The target is a LysR substrate-binding domain-containing protein from an unclassified Mesorhizobium: MQHRIDVGISPSRVKRAELAYLHLFTEIHRPYCGRPHRLFGKSIADPEDLAKEAFVLTGADEGDELTQFRLEHGFGRNIAGMSDHLEEAKRLAILGVGLCFLPEGYAQTDVEAGRLWPLIAGGEVPRNDIFIVTDPQSPEHIARDLFIAEIVERTQLVVRNALI

The starting design is an 82-residue minibinder: SKVKEYLDQMEKLAEEVDDPEAKKEFLEFFEEAKKNIDLLQAEQSELVYMVIQITLQLAGKPELAKKLVRLFFDLMEELNSN

Predicted structure:
Amino acid sequence: MQHRIDVGISPSRVKRAELAYLHLFTEIHRPYCGRPHRLFGKSIADPEDLAKEAFVLTGADEGDELTQFRLEHGFGRNIAGMSDHLEEAKRLAILGVGLCFLPEGYAQTDVEAGRLWPLIAGGEVPRNDIFIVTDPQSPEHIARDLFIAEIVERTQLVVRNALI
Amino acid sequence: SKVKEYLDQMEKLAEEVDDPEAKKEFLEFFEEAKKNIDLLQAEQSELVYMVIQITLQLAGKPELAKKLVRLFFDLMEELNSN
């Protein structure tokens, strides 16, 4: 019988009971604008104030959680641009073409350089959870077992340091 | 630059993979990641996928596979430490 191991962006809303999910990290996306944009430097308290703005869409790099978040809040009804290449979409946002959802870590260098401005600094933002997904009935999961062992070791170290 | 150091060490472990086509793919991934470390932040699921594939290719060398997984978590901690 073949053994399967996979990496999945599992929808946080639906998990299959027969599969084991090992959470690795969460990817946070925020809308950004570039310096030429009228909202640069402004504190936006209500995310609904962004729904009327023109957006640059990231096409193939947009995950299901971001797509659902945009549709639920009406973001991206006005599309000023689209690129299937994340670097190009970010560049359009930097130039002030429109707002763009970008992974927070990816955008950080440009925020520090003053090229991008985060528009929803707090509150609810889209999240993608990244999992290793395995069949627990499989007898051999060397990669999963190594990942689990390392997570356990690091979790125990963090708890010990917090108690000191 | 700590990110680049971790990527260099992971790349060195990928060189121990016996399958030449798999090894080539892994080495190309690390070479591209070192050219644009910011983009690695946007491709974290691809990083996880590659680490899993290398780990499986190193199943016959478990000390190397364990070191690779450890380096992956060190890399992720550094990427997320801002």

It sits on the target through its third and fourth helices. Helix 3 runs from target Y106, past F25, to a hydrophobic patch around I5, A143 and F147. Helix 4 lies along the target helix bearing F147, E150 and R154. All structures and effects here come from comparing computed predictions, and none is measured. Each mutant is built on the best design so far, the incumbent, and judged against it.

The first mutation, D38E, lengthens a helix 3 aspartate that rests on target Y106 and hydrogen-bonds to T109. It appears to have no effect on predicted binding. The glutamate keeps the hydrogen bond and leans on T109 instead of Y106, plausibly an even trade. D38 stays.

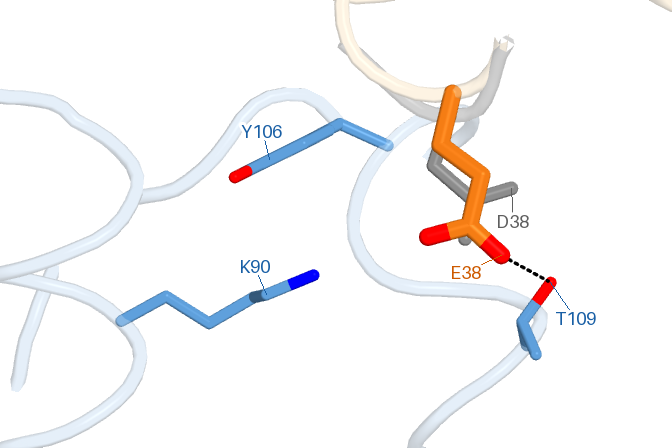
D38E beside target K90, Y106 and T109, with the old side chain gray, the new one orange and target residues blue. Throughout, dashed lines are the polar contacts of just the one model drawn; some don't hold up in repeat predictions, and the text doesn't count them.

Next comes L39H, at a leucine that also lies against target Y106. The predicted outcome for binding is a decline. Histidine only grazes the tyrosine, and binder Q41 loses target G105. The more polar ring probably covers this surface less well, so L39 is kept.

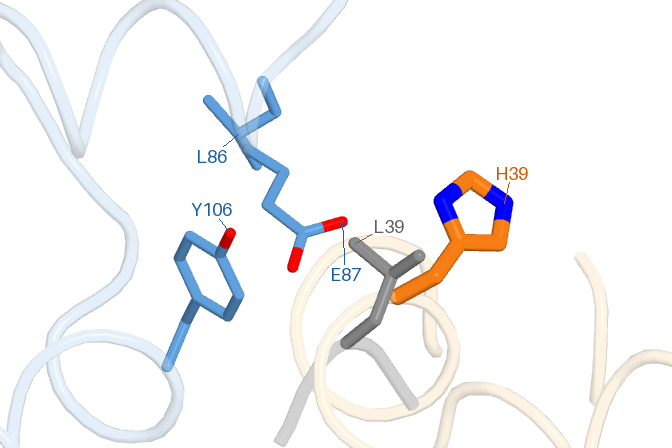
L39H near target L86, E87 and Y106.

F73A removes a helix 4 ring nestled among target F147, E150, I151 and R154. The model's verdict is probable impairment. Alanine reaches only R154, while binder V48 and I52 lose target F25 and I132. The ring, which is retained, may help seat both helices.

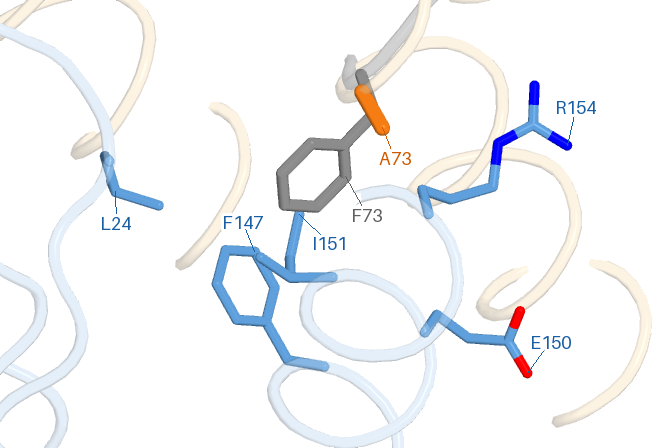
F73A among target F147, E150, I151 and R154.

S45A and L56E arrive together in helix 3, where the serine brushes target V7, I9, F25 and I130 and the leucine rests on A143. What the pair does to predicted binding is improve it. Both new side chains make only light contact, and binder Y49 gains target V7. Alanine may suit the helix and its nonpolar surroundings better, but neither mutation can be credited alone. This mutant becomes the incumbent.

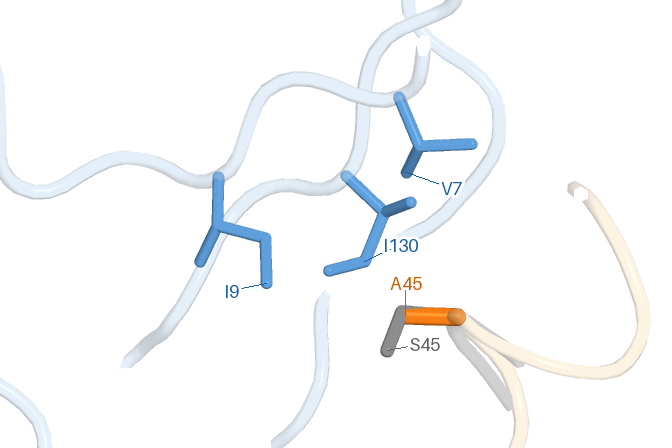
S45A near target V7, I9 and I130.

R70Y and F73W alter helix 4. The arginine forms a salt bridge with target E150 and a backbone hydrogen bond with R154, while the phenylalanine touches both, plus F147 and I151. This mutant is expected to bind less strongly and is set aside. Binder Y70 leans on R154 but cannot form a salt bridge, and W73 meets target I151, T155 and L157, leaving F147. Lost charge pairing, an oversized ring or both could be responsible.

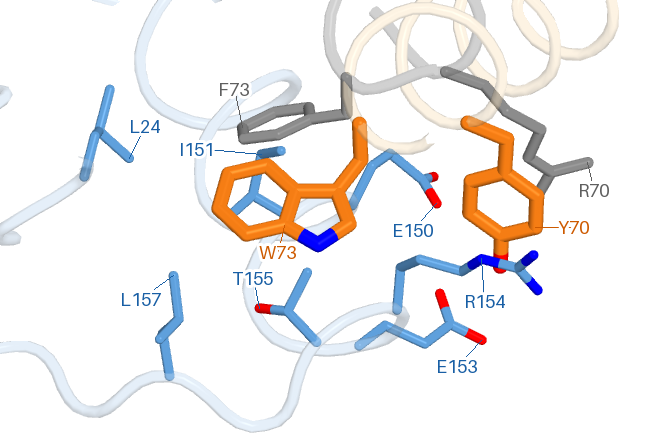
R70Y and F73W with target E150, I151, R154, T155 and L157.

D74A removes a helix 4 carboxylate that pairs with target R154. By the model's reckoning, the mutant is a weaker binder than the incumbent. Alanine hardly reaches R154, and binder R70 loses its backbone hydrogen bond there too. The salt bridge probably organizes this polar cluster, and D74 stays.

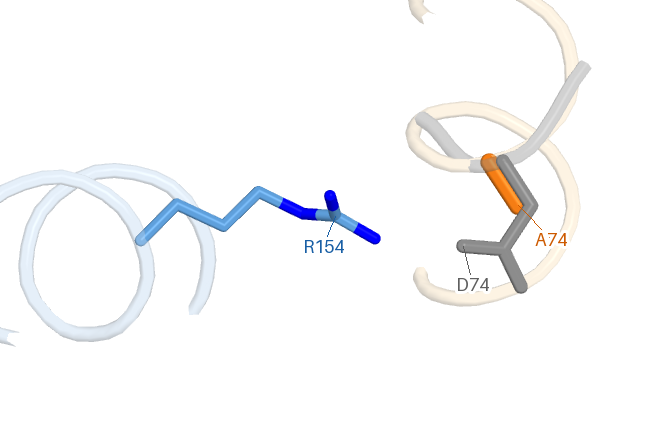
D74A opposite target R154.

A42L enlarges a helix 3 alanine that sits against target Y106. It appears to impair modelled binding. Leucine adds target L86 and P103, but binder L39 loses Y106. The extra bulk seems to displace a useful neighbor, so alanine is kept.

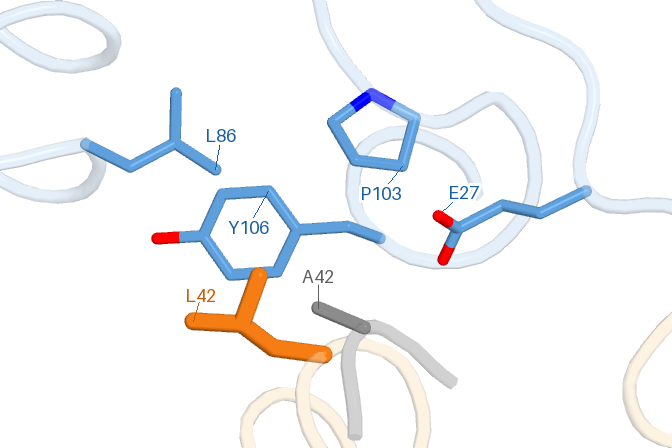
A42L among target L86, P103 and Y106.

One position earlier, Q41K replaces a glutamine touching target G105. The computed outcome for binding is an improvement, and K41 is carried forward. Lysine touches the same glycine, and binder A59 loses target I142, so the contacts do not explain the gain.

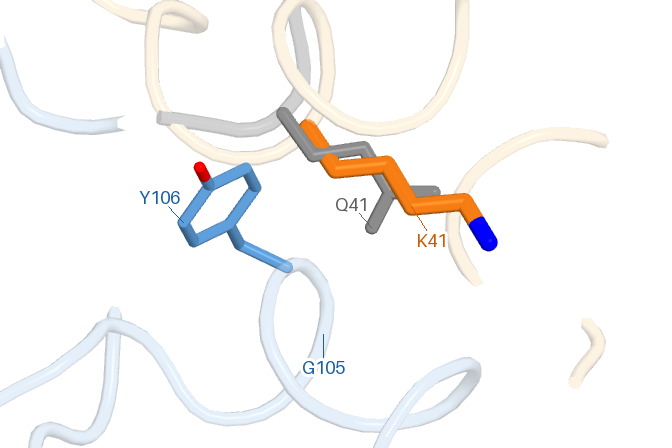
Q41K beside target G105 and Y106.

D38S and E56M remove acids at opposite ends of helix 3. In the incumbent, D38 engages target Y106 and T109, while E56 now rests on target A143 and hydrogen-bonds to its backbone. The prediction is probable impairment. Both hydrogen bonds vanish, with serine scarcely reaching the target and methionine lying against I142 and A143. Added nonpolar contact apparently fails to compensate, although the two effects cannot be separated. Both acids stay.

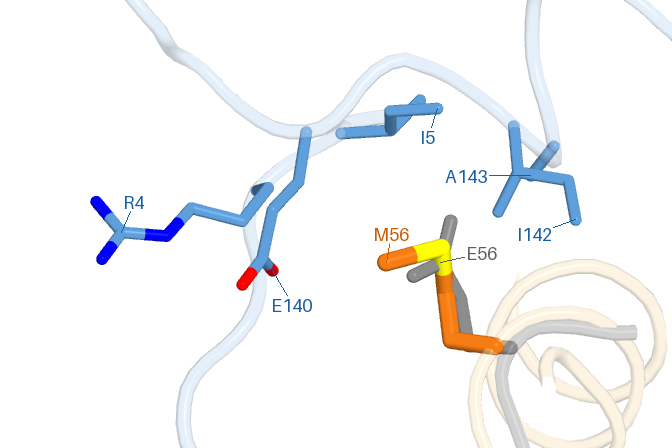
E56M near target I5, I142 and A143.

M76Y puts a ring where a helix 4 methionine meets target F25. What it does to predicted binding is essentially nothing. Tyrosine meets F25 too, suggesting that either side chain covers it adequately. The incumbent keeps M76.

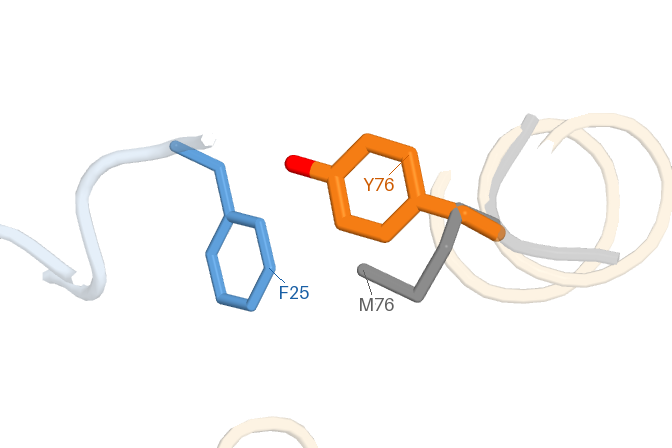
M76Y beside target F25.

F73D puts a charge in place of the ring that contacts target F147, E150, I151 and R154. The mutant is predicted to bind far less strongly and is dropped. Aspartate keeps I151 and forms a salt bridge with R154, but loses F147 and E150, and helix 3 again loses contacts with target F25 and I132. An ion pair seems a poor substitute for a buried ring.

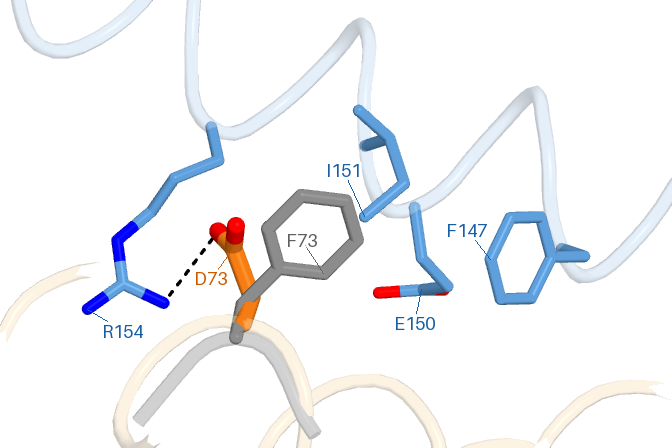
F73D among target F147, E150, I151 and R154.

Q44L replaces a helix 3 glutamine lying against target F25. By the model's reckoning, this is a stronger binder, and it becomes the incumbent. The contact partner is unchanged, so the likely reason is chemistry: leucine offers the aromatic ring a nonpolar surface, with no amide to strip of water.

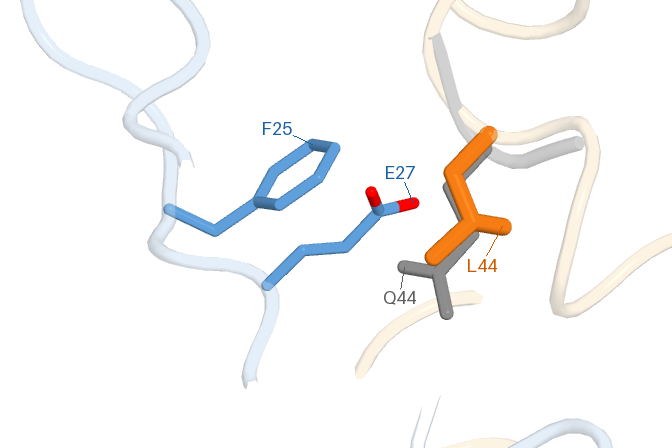
Q44L near target F25 and E27.

K41N and E56Y replace the lysine on target G105 and Y106 and the glutamate bonded to the backbone of target A143. Together they appear to impair predicted binding greatly, and neither is kept. Asparagine holds the lysine's contacts. Tyrosine spreads over target R4, V7, H141 and A143 without the hydrogen bond, and binder Y49 loses V7. Crowding, the missing bond or the lost charges could each contribute.

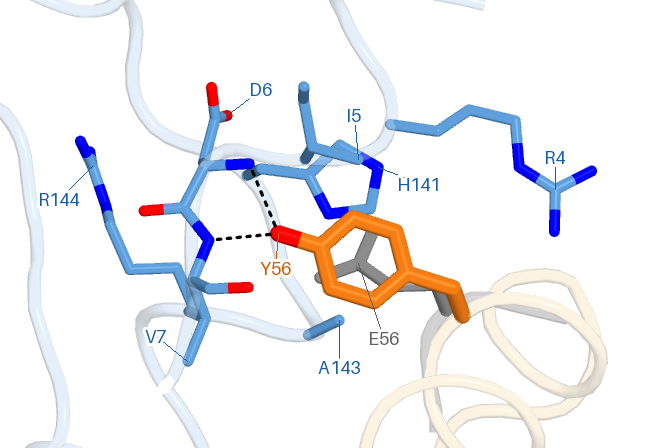
E56Y among target R4, V7, H141 and A143.

With F73I, a branched hydrophobic side chain replaces the ring amid target F147, E150, I151 and R154. The computed outcome for binding is a steep decline, so F73 stays. Isoleucine misses F147, binder V48 and I52 lose target F25 and I132, and binder E56 loses its hydrogen bond. Shape and reach seem to matter here beyond hydrophobicity.

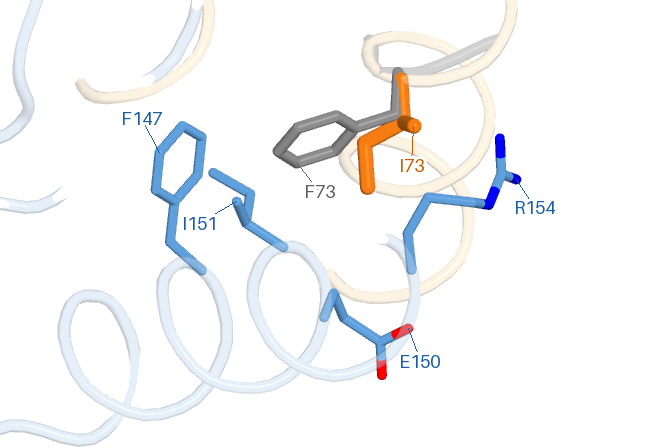
F73I among target F147, E150, I151 and R154.

D38M and V69L change the aspartate on target Y106 and T109 and a helix 4 valine on target L146, F147 and E150. The model's verdict is severe impairment, and the incumbent stands. Methionine touches T109 without a hydrogen bond, leucine loses E150, and binder Y49 and E56 let go of target V7 and A143. The lost bond or a shift forced by the larger leucine may be to blame.

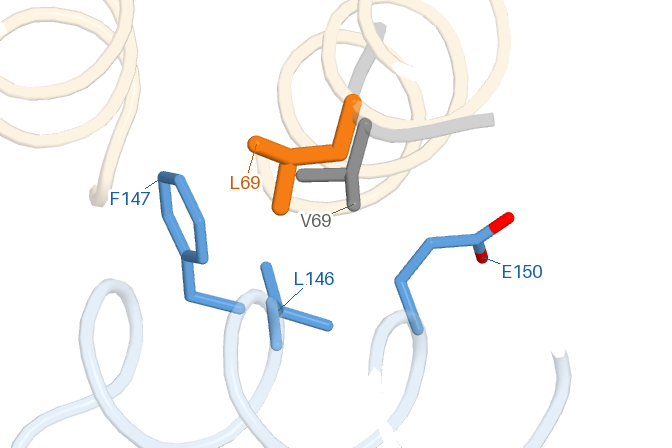
V69L against target L146, F147 and E150.

The best design carries Q41K, Q44L, S45A and L56E, has a confidently modelled interface, and is predicted to bind far better than the start: SKVKEYLDQMEKLAEEVDDPEAKKEFLEFFEEAKKNIDLLKAELAELVYMVIQITEQLAGKPELAKKLVRLFFDLMEELNSN

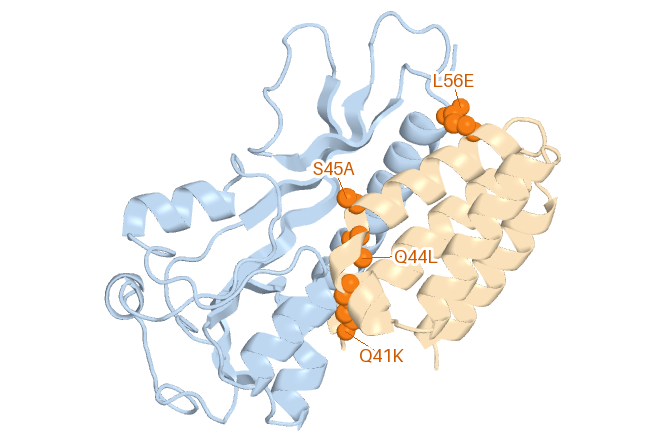
The final complex, with the target pale blue, the binder pale orange and the mutated side chains as orange spheres.

Against this target, the predictions favor a closely fitted hydrophobic core. Phenylalanine at binder position 73 outperforms every replacement tried, all of which lose target F147. Binder V48, I52 and V69 extend that core in the models, though none was varied alone. Against target F25, leucine is preferred to glutamine at 44, and methionine or tyrosine serves at 76. Beside target Y106, leucine at 39 and a small residue at 42 fare best.

Around the core, the predictions favor binder D74 paired with target R154, lysine at 41, and A45 together with E56. With less certainty, since they were removed only in double mutants, they also favor an acid at 38 bonding to target T109 and arginine at 70 facing target E150. The things to avoid are replacing the phenyl ring at 73, adding bulk at 42, and giving up hydrogen bonds or salt bridges merely to touch more surface.